# Designing a nanobody against UPF0102 protein COU86_00570

The target was UPF0102 protein COU86_00570 from Candidatus Roizmanbacteria, or possibly one domain of it. The site centred on a helical face, flanked by strand residues and a loop near the C-terminus. The binder was a 114-residue nanobody, numbered sequentially rather than by an antibody scheme.

Target sequence: MGKNNLVTGKIGENLSASYLIDHGFEIINRNFYSRWGEIDLIAKKDNKVYFFEVKTRIGTDKGQPYEAVNYYKLIGLKRAINYYLLKNKLNDCKLSLEIISVELNSDKSLKKLKIYQGPEMR

Starting nanobody: QVQLQESGGGLVQAGGSLRLSCAASGSIFSSDMMGWYRQAPGKQREFVAISIDEETVYAGSVKGRFTISRDNAKNTVYLQMNSLEPEDTAVYYCNVLINTKKYWGQGTQVTVSA

All structures and effects on binding described here were computed, not measured in a laboratory. Each variant was made from the best design so far and compared with it.

## 1. I52→L and L97→I

The binder's I52, in CDR2, packed against target K10, I11 and N14, while L97, in CDR3, lay against N14. It seemed that the two substitutions together left predicted affinity higher, and both were carried forward.

L52 kept K10 and I11, and I97 shifted to target S18. Both lost N14, as did the binder's D32, which had made a backbone hydrogen bond to it. These contacts did not explain the gain.

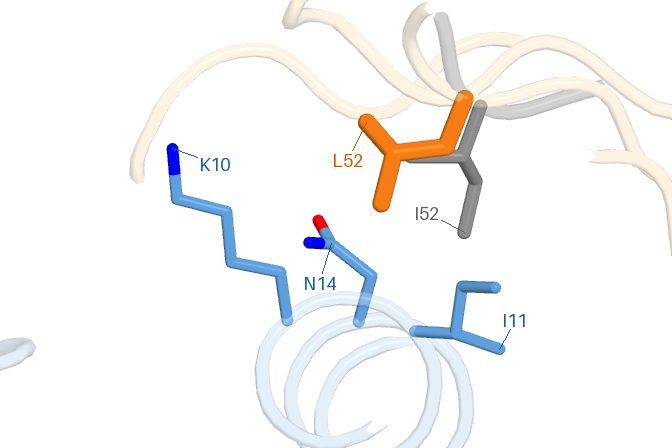
I52→L beside target K10, I11 and N14, with the old side chain gray, the new one orange and target residues blue. Only one of the repeated predictions is pictured each time, with dashes for its possible hydrogen bonds; the description keeps to bonds found in a majority of the models.

## 2. N99→D

N99, in CDR3, made a backbone hydrogen bond to target R30. Introduced into this binder, aspartate was a neutral change for predicted binding, so N99 stayed.

D99 made the same bond but no salt bridge with the arginine. A main-chain interaction probably depended little on the side chain's charge.

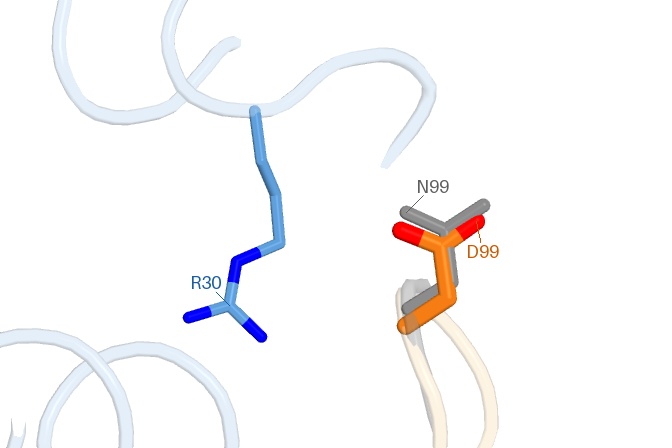
N99→D beside target R30.

## 3. I50→R

I50, in CDR2, rested against target L15. Upon substitution with arginine, the complex was predicted to form far less readily.

No reliable binding arrangement emerged. A long, charged side chain was probably a poor replacement in a hydrophobic contact with leucine.

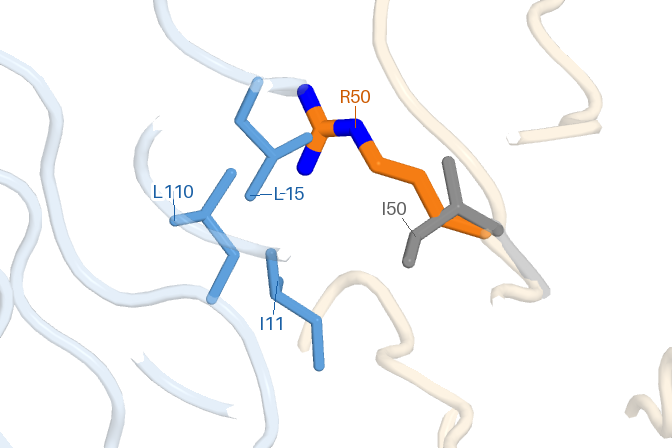
I50→R, laid onto the earlier pose, with target I11, L15 and L110.

## 4. I97→Y

The binder's I97 lay against target S18. Tyrosine here appeared to leave predicted affinity much lower.

The variant could not be placed on the target with confidence. The aromatic ring may have been too bulky for the space beside the helix.

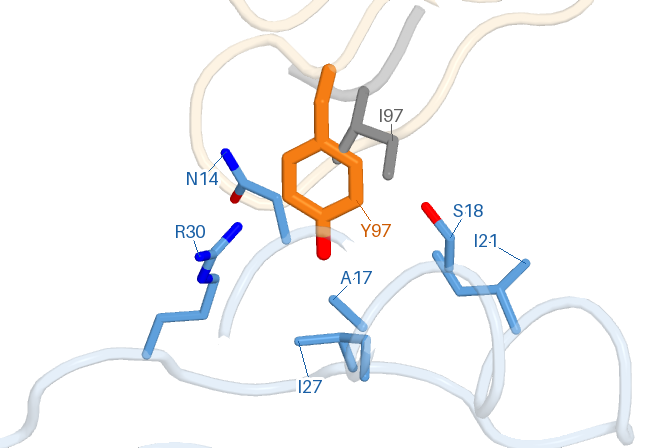
I97→Y near target N14, A17, S18 and I21.

## 5. T100→V

T100, in CDR3, packed against the target's strand residues I27 and R30. Valine in its place was a setback for modelled binding.

V100 touched the same residues. Since valine has nearly threonine's shape but no hydroxyl, some polarity may have been useful here, although the contacts showed no lost hydrogen bond.

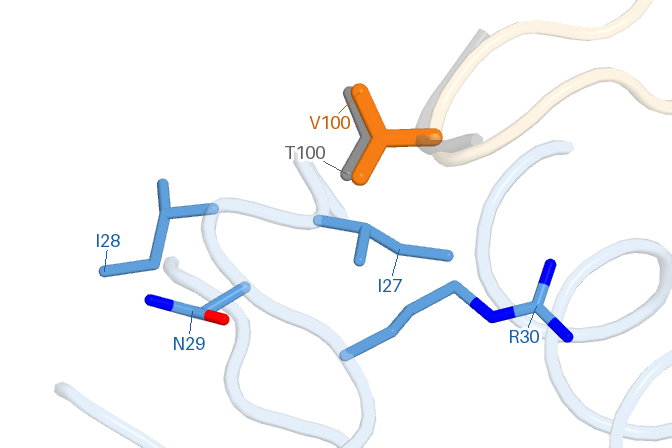
T100→V beside target I27, I28, N29 and R30.

## 6. T100→S

Serine replaced the same threonine, which sat against target I27 and R30. Upon this substitution, the modelled complex formed much less readily.

Its pose became uncertain. Serine keeps the hydroxyl but lacks the methyl group, so the two variants together suggested that this position needed both features of threonine.

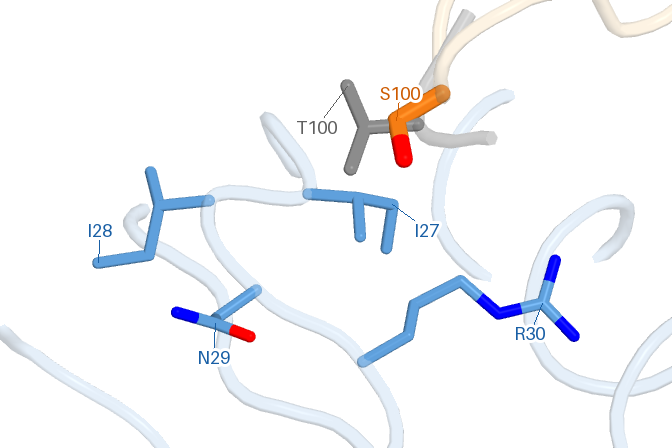
T100→S near target I27, I28, N29 and R30.

## 7. I50→L, I97→E and K101→D

I50 touched target L15, I97 touched S18, and K101, in CDR3, only grazed I21. Together, the substitutions seemed to leave expected affinity far lower.

No dependable pose was found. Two new carboxylates in CDR3 may have been unfavorable near the helix and its acidic D22, but no single substitution could be blamed.

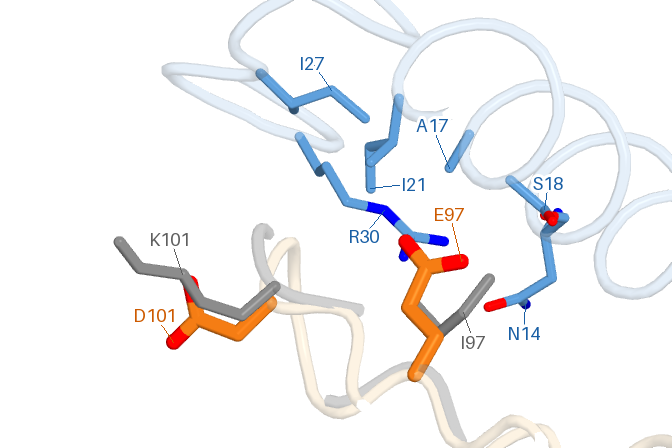
I97→E and K101→D, laid onto the earlier pose, with target A17, S18, I21 and R30.

## 8. D53→Y and T100→R

D53, in CDR2, had only marginal contact with target K10 at this stage, and T100 lay against I27 and R30. Introduced together, these substitutions were a severe setback for predicted binding.

The nanobody had no clear placement. The pair removed a negative charge near K10 and put a positive one near R30, and either could have hurt.

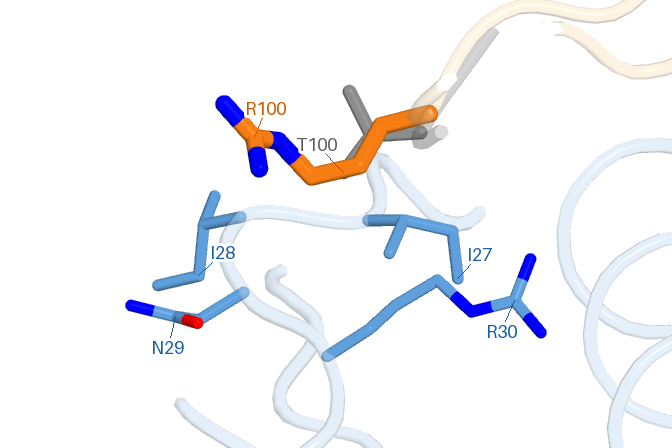
T100→R near target I27, I28, N29 and R30.

## 9. I50→K, L52→F and I97→M

These binder positions met target L15, the K10 and I11 pair, and S18, respectively. Upon the triple substitution, the complex was computed to form less readily.

The nanobody moved to another surface. K50 touched target L86 and hydrogen-bonded to N91, F52 packed among W36, R79, N82, Y83 and L86, and M97 met L85 and L95. The longer side chains perhaps fitted the original site poorly, and the new contacts apparently did not compensate.

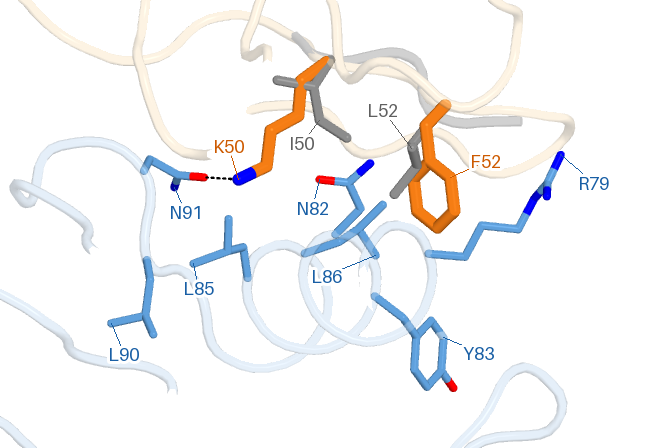
L52→F and I50→K, with the old binder laid onto the new pose, near target R79, N82, Y83, L86 and N91.

## 10. F29→S, L52→I and Y58→S

F29, in CDR1, had no persistent target contact. In CDR2, L52 touched target K10 and I11, and Y58 shared a main-chain hydrogen bond with L110. The combination appeared to raise predicted affinity, and all three substitutions were kept.

S29 stayed clear of the target, I52 met K10 and N14, and S58 paired its backbone with both K108 and L110. A smaller residue may have let CDR2 settle against that loop, though its contribution was not isolated.

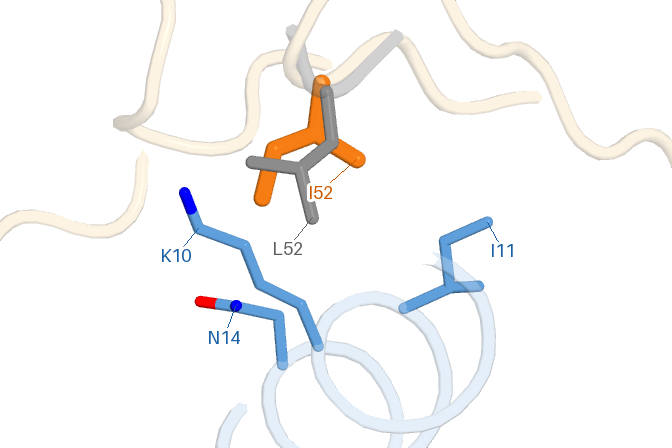
L52→I beside target K10, I11 and N14.

## 11. S58→Y and T100→I

S58 was paired with the backbone of target K108 and L110, and T100 touched I27 and R30. In this binder, the two substitutions were a major setback for computed binding.

Y58 lost the pairing and merely brushed S109, while I100 spread across I27, I28, N29 and R30. Broader contact was therefore no guarantee of improvement. The lost pairing and the missing threonine hydroxyl could each have contributed.

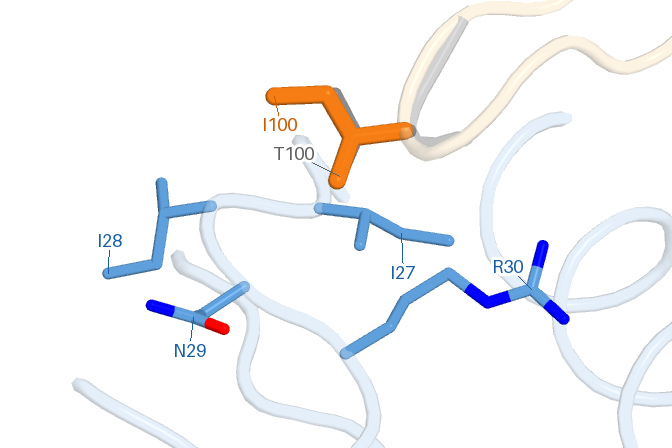
T100→I beside target I27, I28, N29 and R30.

## 12. I97→E

I97, still against target S18, was changed to glutamate on its own. Upon this substitution, the predicted complex formed far less readily.

No convincing pose remained. Burying a carboxylate against the helix was probably costly, and this might also have been enough to account for variant 7.

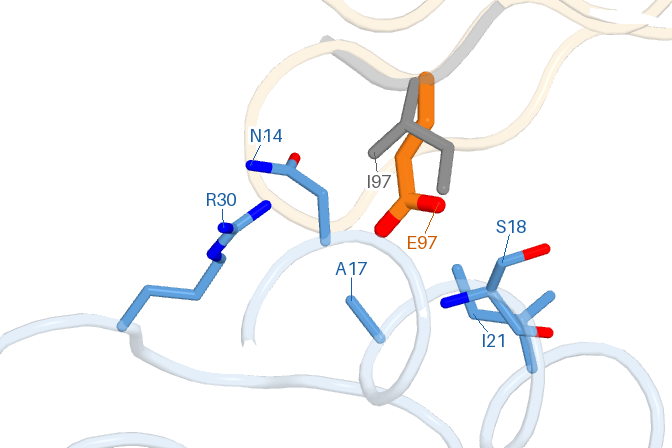
I97→E, laid onto the earlier pose, with target N14, A17, S18 and I21.

## 13. I52→S, I97→S and K102→L

I52 touched target K10 and N14, and I97 touched S18. K102, in CDR3, hydrogen-bonded to S18, lay against I21 and formed a salt bridge with D22. These substitutions seemed to leave modelled affinity much lower.

The binding geometry was unresolved. The serines offered little nonpolar surface and leucine could not pair with D22, so several supports were probably lost at once.

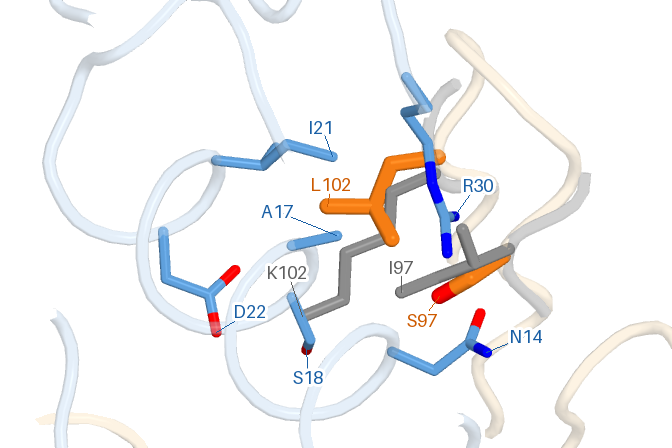
K102→L and I97→S, laid onto the earlier pose, with target N14, S18, I21 and D22.

## 14. S58→T, N99→G and K102→H

S58 and N99 made backbone bonds to the target's loop and R30, respectively, while K102 engaged S18, I21 and D22. Introduced together, the substitutions were a large setback for expected binding.

No pose could be trusted. Histidine, shorter than lysine and mostly uncharged, may have failed to hold D22, and glycine may have loosened CDR3.

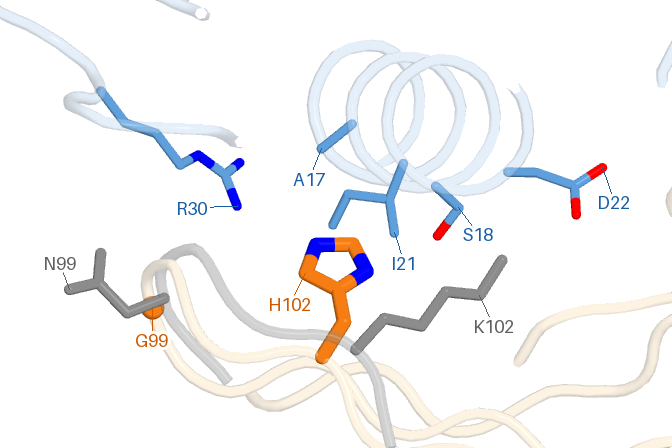
K102→H and N99→G near target S18, I21, D22 and R30.

## 15. E55→Q

E55, in CDR2, packed against target V7 and I11 and formed a salt bridge with K108. With glutamine, the complex was predicted to form about as readily, and E55 was retained.

Q55 kept the packing and hydrogen-bonded to K108. Reach and a polar tip seemed to matter more than charge.

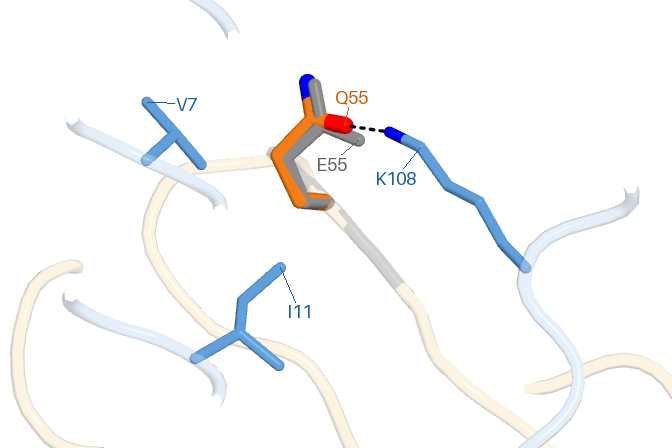
E55→Q beside target V7, I11 and K108.

## 16. I52→V, S58→N and N99→V

I52 lay against target K10 and N14, S58 paired with K108 and L110, and N99 bonded to R30. Changing all three appeared to leave predicted affinity far lower.

The backbone bonds at 58 and 99 survived, and V52 added target I11. Elsewhere, the binder's V57 gained S109, I97 gained A17, and K63 exchanged a hydrogen bond to the D107 backbone for a salt bridge. M33 lost L15 and T100 lost R30. These mixed shifts did not clearly explain so large a decline.

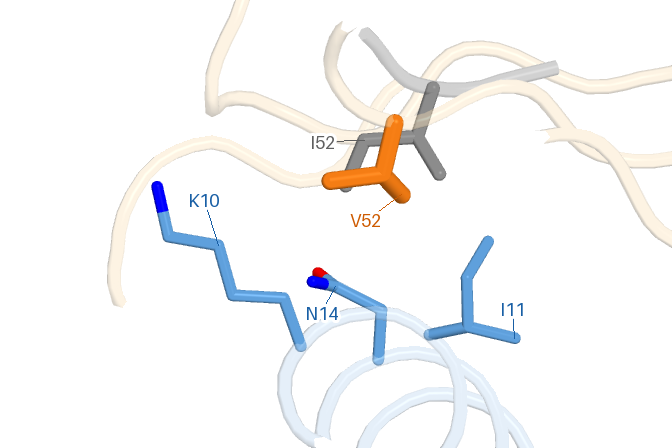
I52→V beside target K10, I11 and N14.

## 17. I52→P, S58→V and T100→G

I52 met the target helix at K10 and N14, S58 the loop at K108 and L110, and T100 the strand at I27 and R30. This set was a serious setback for modelled binding.

The variant lacked a credible pose. Proline may have distorted CDR2, while glycine removed all side-chain packing at position 100, but the effects could not be separated.

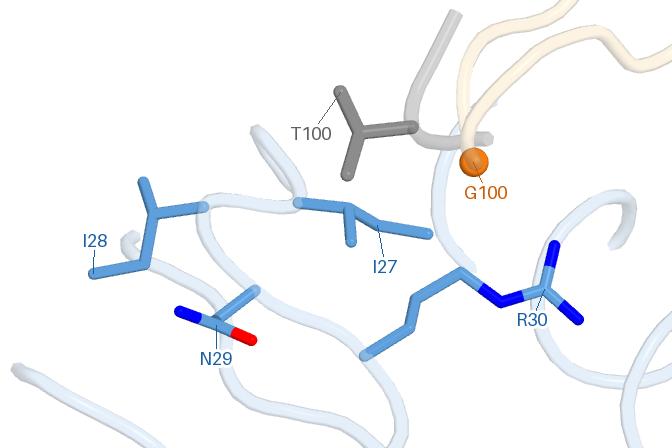
T100→G, laid onto the earlier pose, with target I27, I28, N29 and R30.

## 18. I97→L

I97, against target S18, was returned to the starting leucine. Upon this substitution, the complex was predicted to form more readily, and L97 was carried forward.

L97 again packed against N14. Leucine branches farther from the backbone, which may have suited the helix better. The gain in variant 1 thus came either from L52 or from a fit particular to that earlier design.

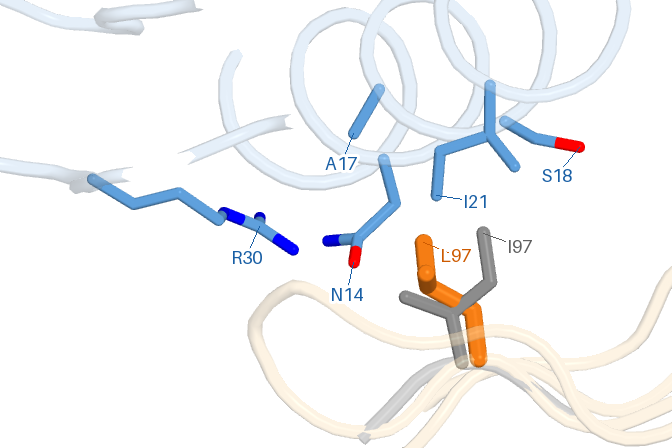
I97→L near target N14, A17, S18 and I21.

## 19. S58→T

S58 shared backbone hydrogen bonds with target K108 and L110. Threonine seemed to leave predicted affinity about where it was, so serine remained.

T58 kept the pairing, apparently with room for its methyl group. This suggested that the decline in variant 14 arose mainly from positions 99 or 102.

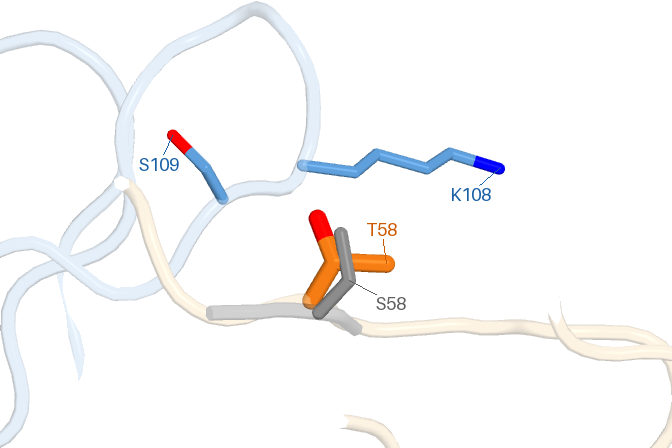
S58→T beside target K108 and S109.

## What the predictions favor

Variant 18 was the best design overall, with a confidently modelled interface and much better predicted binding than the start. Because positions 52 and 97 had reverted, it differed only by F29→S and Y58→S.

Final nanobody: QVQLQESGGGLVQAGGSLRLSCAASGSISSSDMMGWYRQAPGKQREFVAISIDEETVSAGSVKGRFTISRDNAKNTVYLQMNSLEPEDTAVYYCNVLINTKKYWGQGTQVTVSA

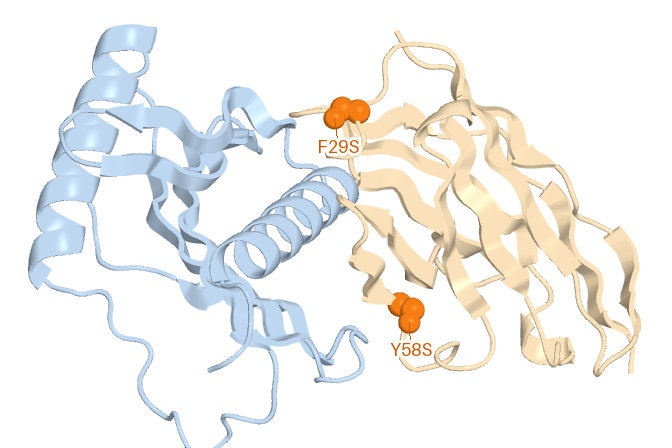
The final complex, with the target pale blue, the binder pale orange and side chains that differ from the start as orange spheres.

Along the target helix, the predictions favored medium-sized aliphatic binder residues: I50 against L15, I52 against K10 and N14, and L97 against N14. The binder's M33, F47 and V57 extended this nonpolar surface. Polar contacts surrounded it, with binder Y37 bonding to target S18, D53 pairing with K10, and K102 engaging S18 and D22, though these were never varied alone.

At the target loop, serine or threonine at binder position 58 supported backbone pairing, and glutamate or glutamine at 55 reached K108. At the strand, position 99 accepted asparagine or aspartate, while 100 favored threonine over every alternative tried.

The clearest things to avoid were arginine at 50, tyrosine or glutamate at 97, and replacement of T100, even by its close relatives.